# A nanobody at the surface of lipoate–protein ligase

The target was lipoate–protein ligase from Candidatus Bathyarchaeota archaeon.

Target sequence: MCTPIKNGQTDLALSRQRIHTADYKAPGGKLVRVTIIEDSGIIRQAQITGDFFLLPEESLTRLEQSLIGIMITESAVKKVVDDFFTETGAQGLGVTREDFAKAITSVKEPD

Starting nanobody, numbered sequentially along the chain: QVQLVESGGGLVQAGDSLRLSCAASGRTSSINGMGWFRQAPGKERERVASINLIYDITDYADSVKGRFTISRDNAKRTLYLQMNTLKPEDTAVYYCAALVYGEPPYWGQGTQVTVSS

This is the structural model for those sequences.
Amino acid sequence: MCTPIKNGQTDLALSRQRIHTADYKAPGGKLVRVTIIEDSGIIRQAQITGDFFLLPEESLTRLEQSLIGIMITESAVKKVVDDFFTETGAQGLGVTREDFAKAITSVKEPD
Amino acid sequence: QVQLVESGGGLVQAGDSLRLSCAASGRTSSINGMGWFRQAPGKERERVASINLIYDITDYADSVKGRFTISRDNAKRTLYLQMNTLKPEDTAVYYCAALVYGEPPYWGQGTQVTVSS
Repeated sequence: MCTPIKNGQTDLALSRQRIHTADYKAPGGKLVRVTIIEDSGIIRQAQITGDFFLLPEESLTRLEQSLIGIMITESAVKKVVDDFFTETGAQGLGVTREDFAKAITSVKEPD
Repeated sequence: QVQLVESGGGLVQAGDSLRLSCAASGRTSSINGMGWFRQAPGKERERVASINLIYDITDYADSVKGRFTISRDNAKRTLYLQMNTLKPEDTAVYYCAALVYGEPPYWGQGTQVTVSS
């Protein structure tokens, strides 16, 4: 019997989080490393790092935040990434929006 | 702080519809995603439906696709779950969850849905 969850309370004991990490080498040579914490298939946190630049400088955190609440599927990730770049006009140096989408979805692919 | 209050649960017969509501208050502008989860006795909590609030991207568990619809009303800061063609297998406590970047999930208290055959 599961104990009722208290309203407004975070409950780490009921979380079944998984951490996924992948390195993706973009065709242009830049590395994109993605770490995703998911809970029951839903992205809870995302961290994207690598030797690329994304301008303006705060765009990377905004991209990370935009992934929250989606499943790690090619269609969901591609839509978020496309909408993010279209809405913000962010510019990747050495990487494309397709590179980010592929890097993010690659966390589900075992090496 | 984020507070979530579910409502709309109850006892219904197979084939009926119910609409669950989740009213969010507190730091609601910080919420990036929301979802509905459920837990039946003796089973693990499972995702039912989720929505990314930035781009309104939705997703559903296979067991509810075509029967359940997640939606929201930003003006009222309310998340909905329309549940059609209910089955006894849908019997569970349904929880609303809110996802804030950098924080563990926030949960509501849950609302019971019981579907009799």

All structures and binding outcomes described here were computed predictions, not experimental measurements.

## 1. Ile54Ser and Pro105Ser

The first candidate combined Ile54Ser in CDR2 with Pro105Ser in CDR3 and ranked far worse than its parent sequence, the starting nanobody. Binder Ile54 had rested against target Ser66, and binder Pro105 against target Arg44. With small polar serines replacing both nonpolar side chains, the nanobody could not be placed reliably. Neither edit could be singled out, and both were dropped.

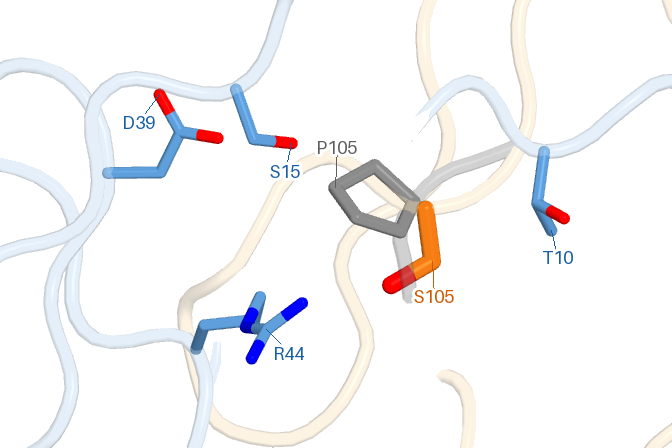
Pro105Ser is laid onto the parent pose, with the old side chain gray, the new one orange, and target Thr10, Ser15, Asp39 and Arg44 blue. Each close-up shows one of several predicted models, with close polar atoms joined by dashes; the description keeps to bonds found in a majority of the models.

## 2. Pro105Ala

On its own, Pro105Ala was predicted to diminish binding sharply. Alanine kept the position nonpolar but lacked the ring that had met target Arg44, and no dependable complex emerged. Proline also restricts the backbone, so its value may have lain in shaping the end of CDR3 as well as in the contact itself.

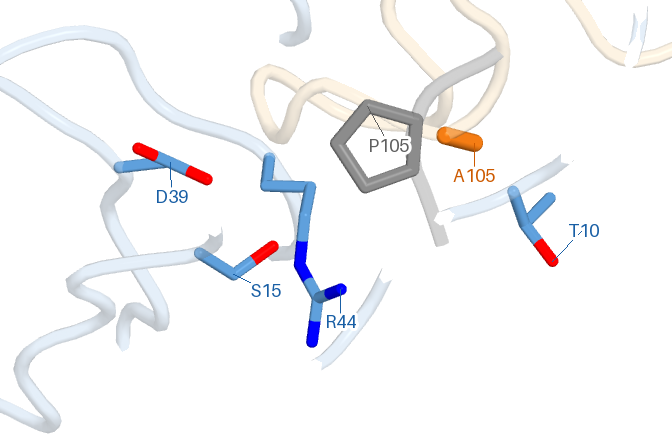
Pro105Ala is superimposed on the parent pose near target Thr10, Ser15, Asp39 and Arg44.

## 3. Ser50Asp and Gly102Asp

With Ser50Asp in CDR2 and Gly102Asp in CDR3, the candidate came out far behind in the prediction. Binder Ser50 had lain against target Ile42, while the backbone of binder Gly102 had hydrogen-bonded to target Gln45. The new binding geometry was uncertain. Burying a carboxylate beside isoleucine could have been costly, although either aspartate might have been responsible.

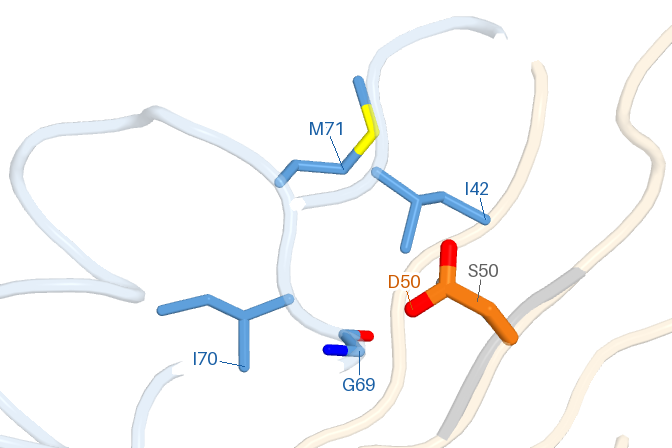
Ser50Asp is overlaid on the parent pose beside target Ile42, Gly69, Ile70 and Met71.

## 4. Asn52Met and Asp59Val

The predicted effect of Asn52Met and Asp59Val, both in CDR2, was strongly negative. Binder Asn52 had hydrogen-bonded to the target backbone at Ser66 and Ile68 and touched target Ile70, while binder Asp59 had leaned on target Met71. No trustworthy arrangement replaced these contacts. Methionine cannot reproduce the hydrogen bonds of an amide, which offered a plausible explanation without clearing the valine.

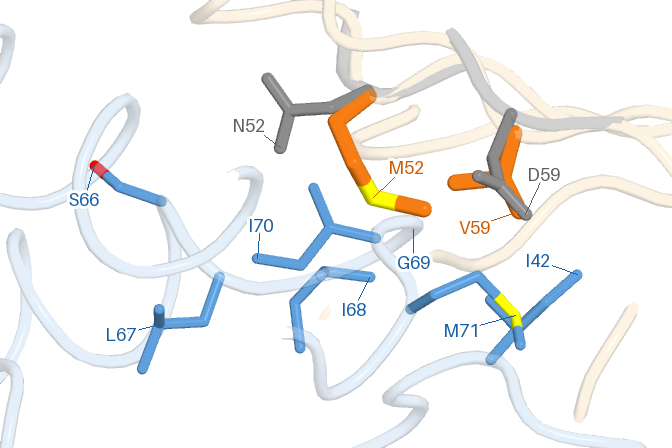
Asn52Met and Asp59Val are laid onto the parent pose with target Ile42 and the stretch from Ser66 to Met71.

## 5. Asp56Gly and Ile57Leu

The neighbouring CDR2 edits Asp56Gly and Ile57Leu made the modelled interaction stronger, and this candidate became the parent sequence. Binder Leu57 kept the contacts with target Ile70 and Lys79 but met Ala76 instead of Val80 on the target helix. Binder position 56 had no lasting contact before or after, and framework Phe37 lost touch with target Ile42.

Leucine may have suited this largely nonpolar patch, or glycine may have eased the CDR2 turn. The gain could be assigned only to the pair.

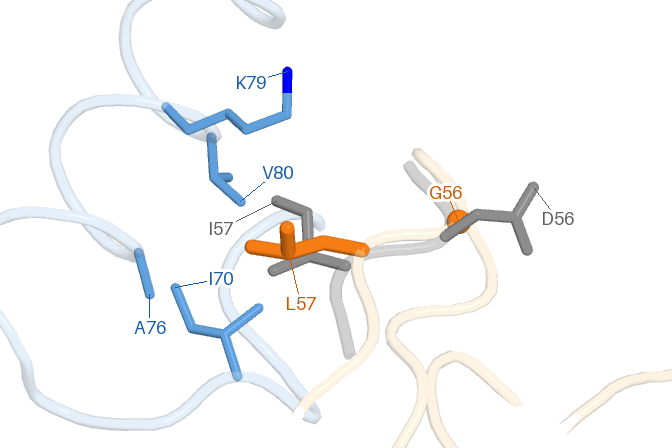
Ile57Leu and Asp56Gly are shown with target Ile70, Ala76, Lys79 and Val80.

## 6. Gly102Thr

Gly102Thr in CDR3 ranked worse than the new parent sequence and was set aside. The backbone hydrogen bond to target Gln45 survived, and the threonine side chain added no contact. The contacts therefore did not explain the decline, though branching so close to the backbone may have been awkward for the loop.

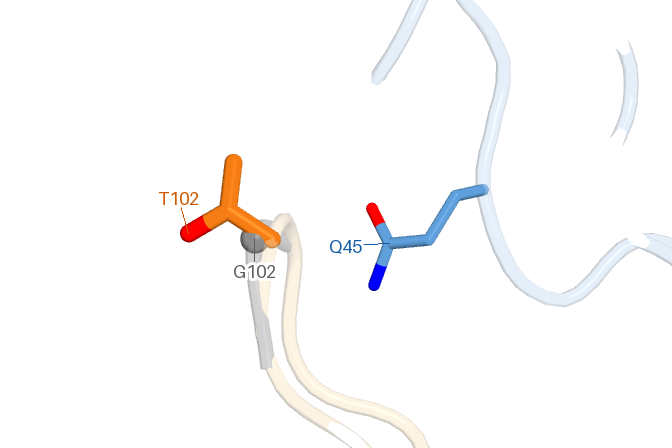
Gly102Thr appears beside target Gln45.

## 7. Pro105Ala

Repeated on the parent sequence that now carried Gly56 and Leu57, Pro105Ala again left the modelled interaction much weaker. The CDR3 proline had still been resting on target Arg44, and without it the nanobody's position became uncertain. The altered CDR2 evidently did not relieve the dependence on this ring.

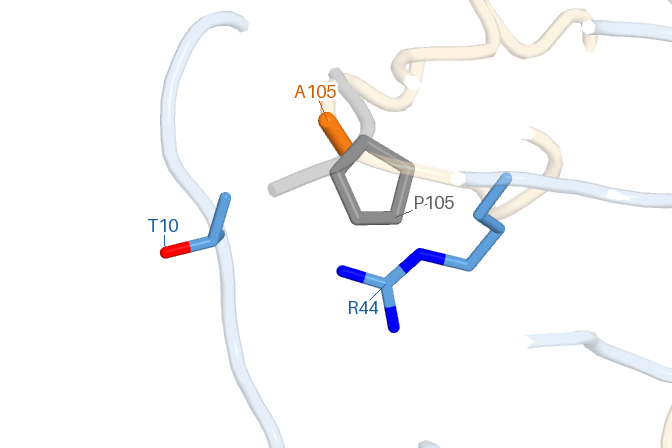
Pro105Ala is overlaid on the parent pose next to target Thr10 and Arg44.

## 8. Tyr101Ser

The CDR3 edit Tyr101Ser was predicted to diminish binding greatly. Binder Tyr101 had spread across target Thr61, Glu64, Gln65 and Ile68, along a helix and the following loop, and had hydrogen-bonded to that glutamate. The serine candidate gave no reliable complex. Serine retained a hydroxyl group, but probably had neither the reach nor the surface to stand in for the aromatic side chain.

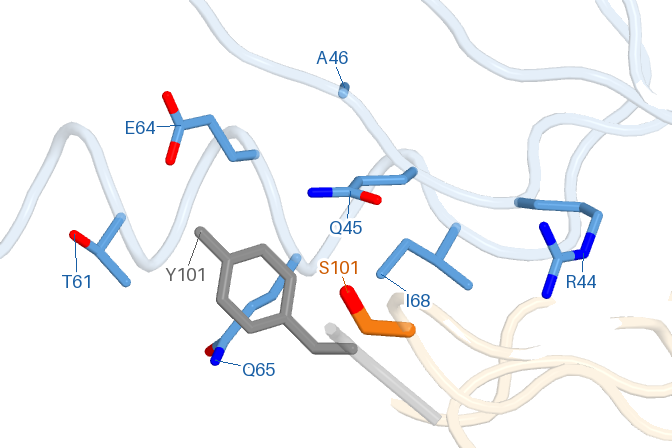
Tyr101Ser is shown among target Arg44, Gln45, Ala46, Thr61, Glu64, Gln65 and Ile68.

## 9. Gly33Asp and Tyr55Phe

Pairing Gly33Asp in CDR1 with Tyr55Phe in CDR2 put the candidate far behind in the prediction. Binder Gly33 had only grazed target Ile68 and Gly69. Binder Tyr55 had covered target Ser66, Val80, Asp83, Phe84 and Glu87, hydrogen-bonding to the last. The candidate's placement was unresolved, perhaps because phenylalanine lacked the hydroxyl, or because aspartate pushed a charge against the target loop.

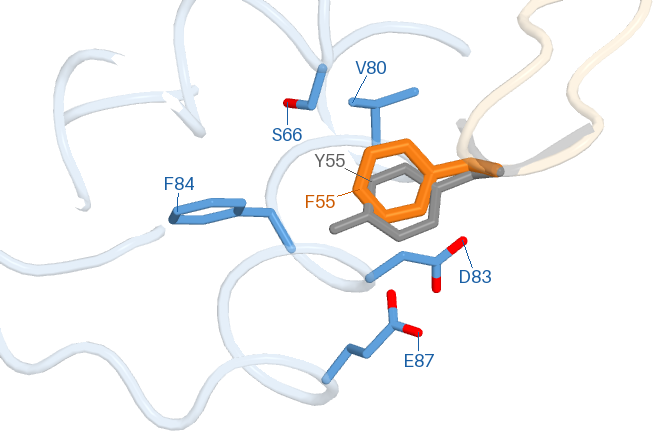
Tyr55Phe is superimposed on the parent pose with target Ser66, Val80, Asp83, Phe84 and Glu87.

## 10. Leu57Gly and Leu99Phe

Leu57Gly in CDR2 and Leu99Phe in CDR3 together had a large negative predicted effect. Binder Leu57 had sat against target Ile70, Ala76 and Lys79, and binder Leu99 against target Arg44 and Ile68. The new complex was too uncertain for its contacts to be read. Glycine stripped nonpolar surface from one site and phenylalanine may have crowded the other, but their effects could not be separated.

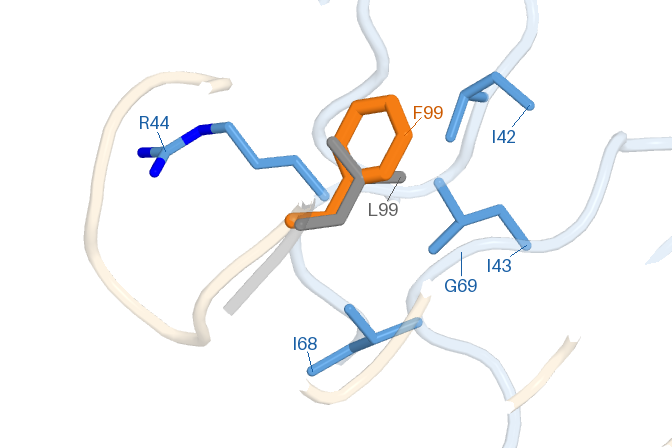
Leu99Phe is drawn with target Ile42, Ile43, Arg44, Ile68 and Gly69.

## 11. Gly102Arg

Gly102Arg in CDR3 was predicted to boost binding and was carried into the parent sequence. The backbone hydrogen bond to target Gln45 remained, and the arginine side chain made no steady contact of its own. In the framework, binder Arg45 gained a contact with target Arg16, while binder Leu4 and Trp107 lost backbone hydrogen bonds to target Asn7 and Gly8, respectively.

These shifts did not clearly explain the improvement. Unlike threonine, arginine is unbranched near the backbone, and its charge might have complemented nearby target Glu64, although this candidate showed no salt bridge between them.

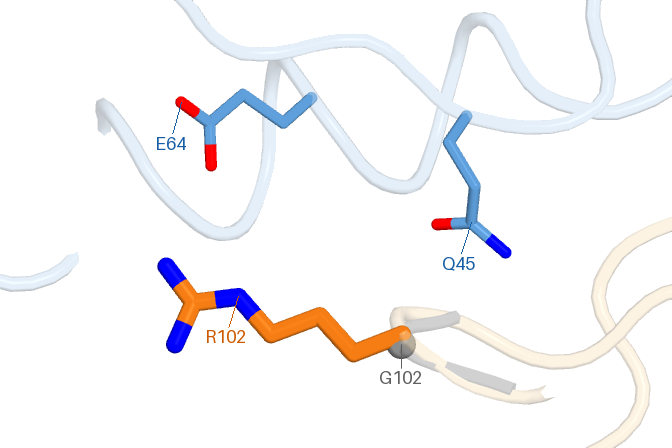
Gly102Arg is shown near target Gln45 and Glu64.

## 12. Ser50Ala and Ile51Leu

The CDR2 edits Ser50Ala and Ile51Leu left the ranking essentially unchanged and were not retained. Binder Ala50 met target Ile42 as serine had, and binder Leu51 brushed target Gly69 as lightly as isoleucine had. Binder Leu57 also picked up target Val80, without evident benefit. The serine hydroxyl thus appeared dispensable.

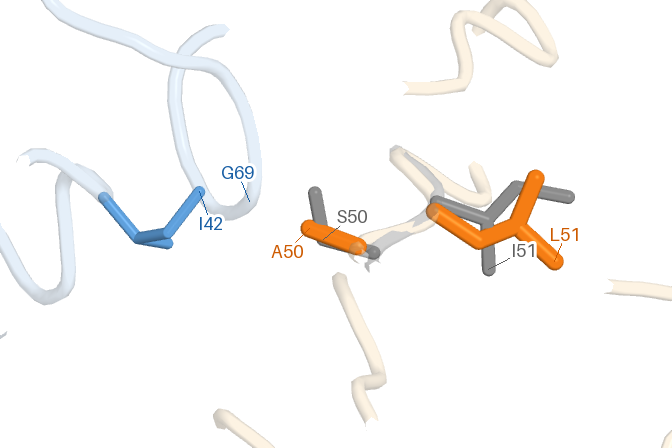
Ser50Ala and Ile51Leu appear with target Ile42 and Gly69.

## 13. Ser50Met

Ser50Met came out about level in the prediction, so the parent sequence kept its serine. The longer, flexible side chain still lay against target Ile42 and found no additional partner. This CDR2 position seemed to accept uncharged residues of quite different sizes without rewarding extra nonpolar bulk.

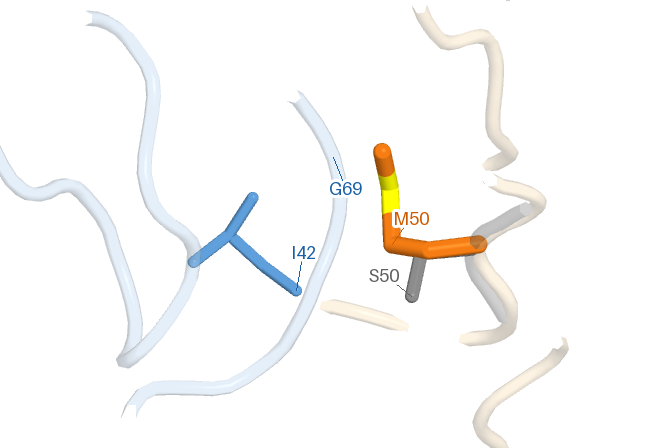
Ser50Met is drawn beside target Ile42 and Gly69.

## 14. Gly33Ala and Leu57Ile

The predicted effect of Gly33Ala in CDR1 with Leu57Ile in CDR2 was roughly neutral, and neither was kept. Binder Ala33 made fuller contact with target Ile68, while binder Ile57 held target Ile70 and Lys79 but released Ala76. Elsewhere, binder Ser50 left target Ile42, and binder Arg45 drew away from the like-charged target Arg16.

Gains and losses may have cancelled. Alternatively, leucine and isoleucine were nearly interchangeable here, a further reason not to credit leucine alone for candidate 5.

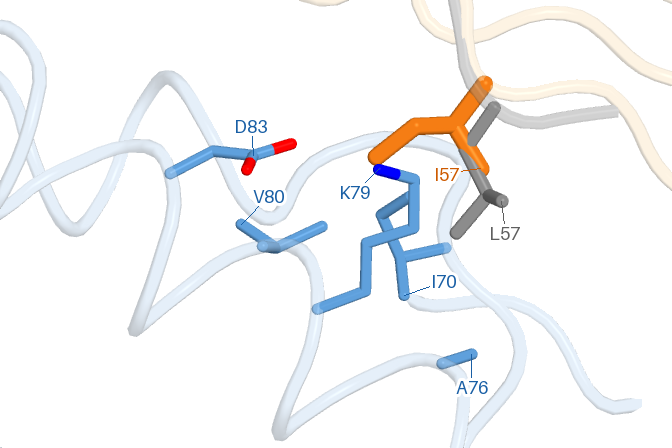
Leu57Ile is shown against target Ile70, Ala76, Lys79, Val80 and Asp83.

## 15. Gly33Arg and Tyr55Arg

The modelled interaction became far weaker with Gly33Arg in CDR1 and Tyr55Arg in CDR2. Binder Gly33 had skimmed target Ile68 and Gly69, and binder Tyr55 had lain across target Ser66, Val80, Asp83, Phe84 and Glu87. No credible binding arrangement remained. Arginine may have been too large at the first site, or a poor substitute for an aromatic ring at the second despite the acidic neighbours.

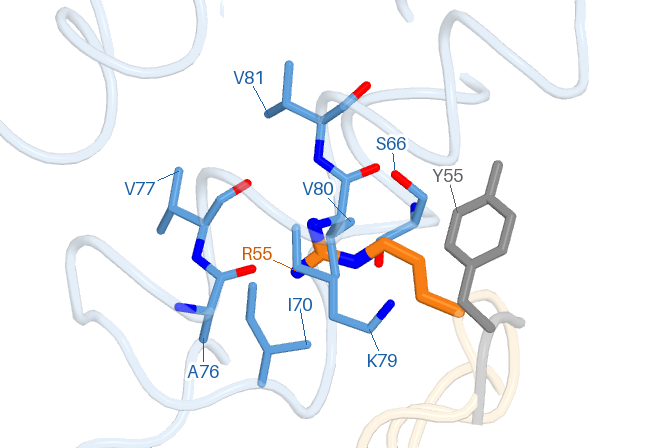
Tyr55Arg is laid onto the parent pose among target Ser66, Ile70, Ala76, Val77, Lys79, Val80 and Val81.

## 16. Asn52Ser and Tyr55His

A candidate bearing Asn52Ser and Tyr55His in CDR2 ranked worse. Binder Ser52 lost asparagine's hydrogen bonds to the target backbone at Ser66 and Ile68, leaving only glancing contacts. Binder His55 still touched target Val80 and Asp83 and gained a hydrogen bond to the latter, but gave up target Ser66, Phe84 and Glu87. Binder Leu57 also parted from target Ile70, and binder Arg45 from target Arg16. The new hydrogen bond apparently could not repay the shorter reach of the two side chains.

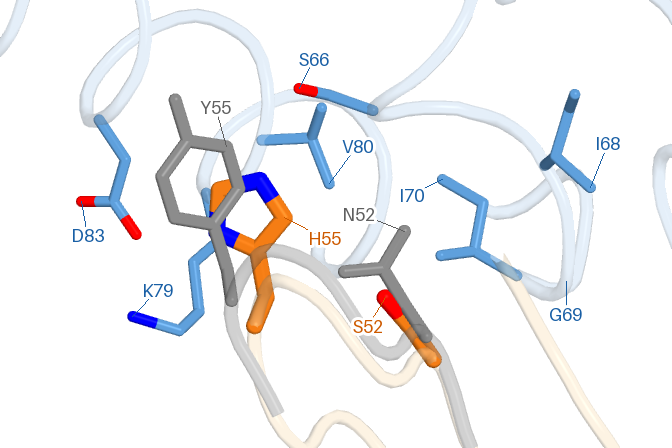
Tyr55His and Asn52Ser are shown with target Ser66, Ile68, Gly69, Ile70, Lys79, Val80 and Asp83.

## 17. Tyr101Arg and Pro105Gly

Together, the CDR3 edits Tyr101Arg and Pro105Gly were predicted to diminish binding severely. They removed both the tyrosine that had covered the target surface around Glu64 and the proline that had met target Arg44, and the nanobody could no longer be positioned with confidence. Single edits at each site had already been costly, so either change could have contributed.

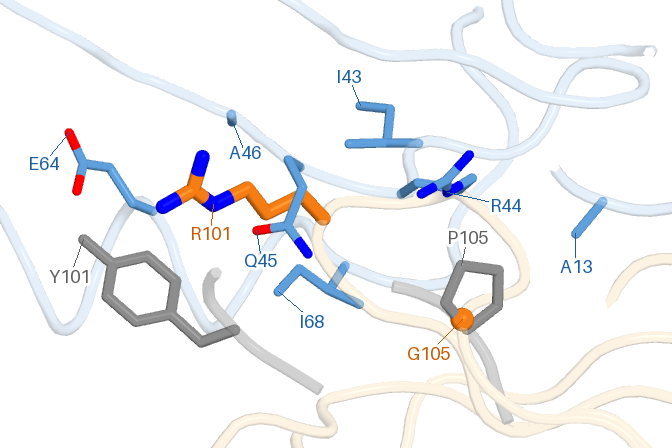
Tyr101Arg and Pro105Gly are overlaid on the parent pose near target Ala13, Ile43, Arg44, Gln45, Ala46, Glu64 and Ile68.

## 18. Tyr101Asn

Tyr101Asn in CDR3 fell far behind the parent sequence in the prediction. Asparagine kept the contact with target Ile68 and hydrogen-bonded to the backbone of target Ala46, but lost target Thr61, Glu64 and Gln65. Binder Arg102 now formed a salt bridge with target Glu64 and touched target Gln47. Meanwhile, binder Tyr55 lost target Glu87, and binder Arg45 moved away from target Arg16. The added polar contacts seemed unable to replace the broad fit of tyrosine against the helix.

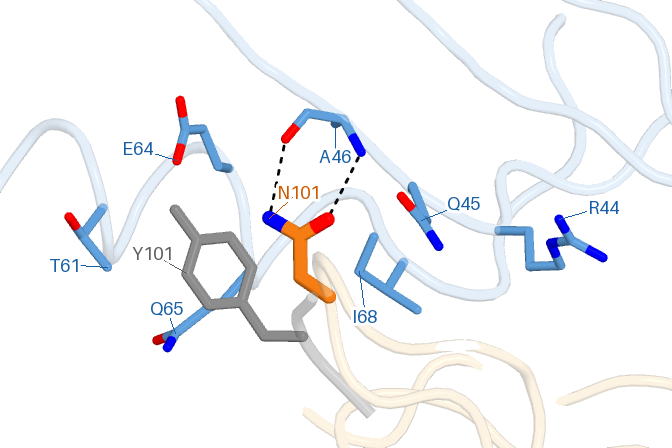
Tyr101Asn appears among target Arg44, Gln45, Ala46, Thr61, Glu64, Gln65 and Ile68.

## The resulting design and the target's preferences

Candidate 11 was the best design overall. It carried Asp56Gly, Ile57Leu and Gly102Arg, ranked far better than the starting nanobody, and had a confidently predicted interface.

Final sequence: QVQLVESGGGLVQAGDSLRLSCAASGRTSSINGMGWFRQAPGKERERVASINLIYGLTDYADSVKGRFTISRDNAKRTLYLQMNTLKPEDTAVYYCAALVYREPPYWGQGTQVTVSS

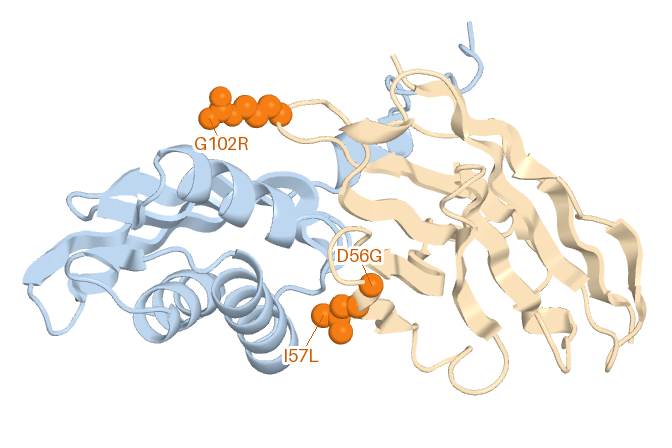
The whole final complex is shown with the target pale blue, the binder pale orange, and the side chains that differ from the start as orange spheres.

In CDR3, the predictions favored tyrosine at binder position 101, spanning the target helix around Glu64, and proline at 105, beside target Arg44. Single edits supported both preferences. The binder backbone at 100, 102 and 103 hydrogen-bonded to target Gln45, and at 102 arginine was preferred to glycine, and glycine to threonine. Framework Glu44 and Arg45 added salt bridges to target Arg16 and Asp39, respectively, though neither was edited.

In CDR2, where the evidence came mostly from paired edits, the predictions favored asparagine at 52 to hydrogen-bond to the target backbone, tyrosine at 55 over target Val80 and Phe84, and glycine at 56 followed by an aliphatic leucine or isoleucine against target Ile70. Binder position 50 accepted serine, alanine or methionine, and position 33 accepted glycine or alanine.

The predictions argued most clearly against small polar residues at binder position 101 and against losing Pro105. Less certainly, because each came with another edit, they disfavored charge at 33, aspartate at 50 or 102, serine at 54, glycine at 57, valine at 59, phenylalanine at 99, and the replacements tried for binder Asn52 and Tyr55.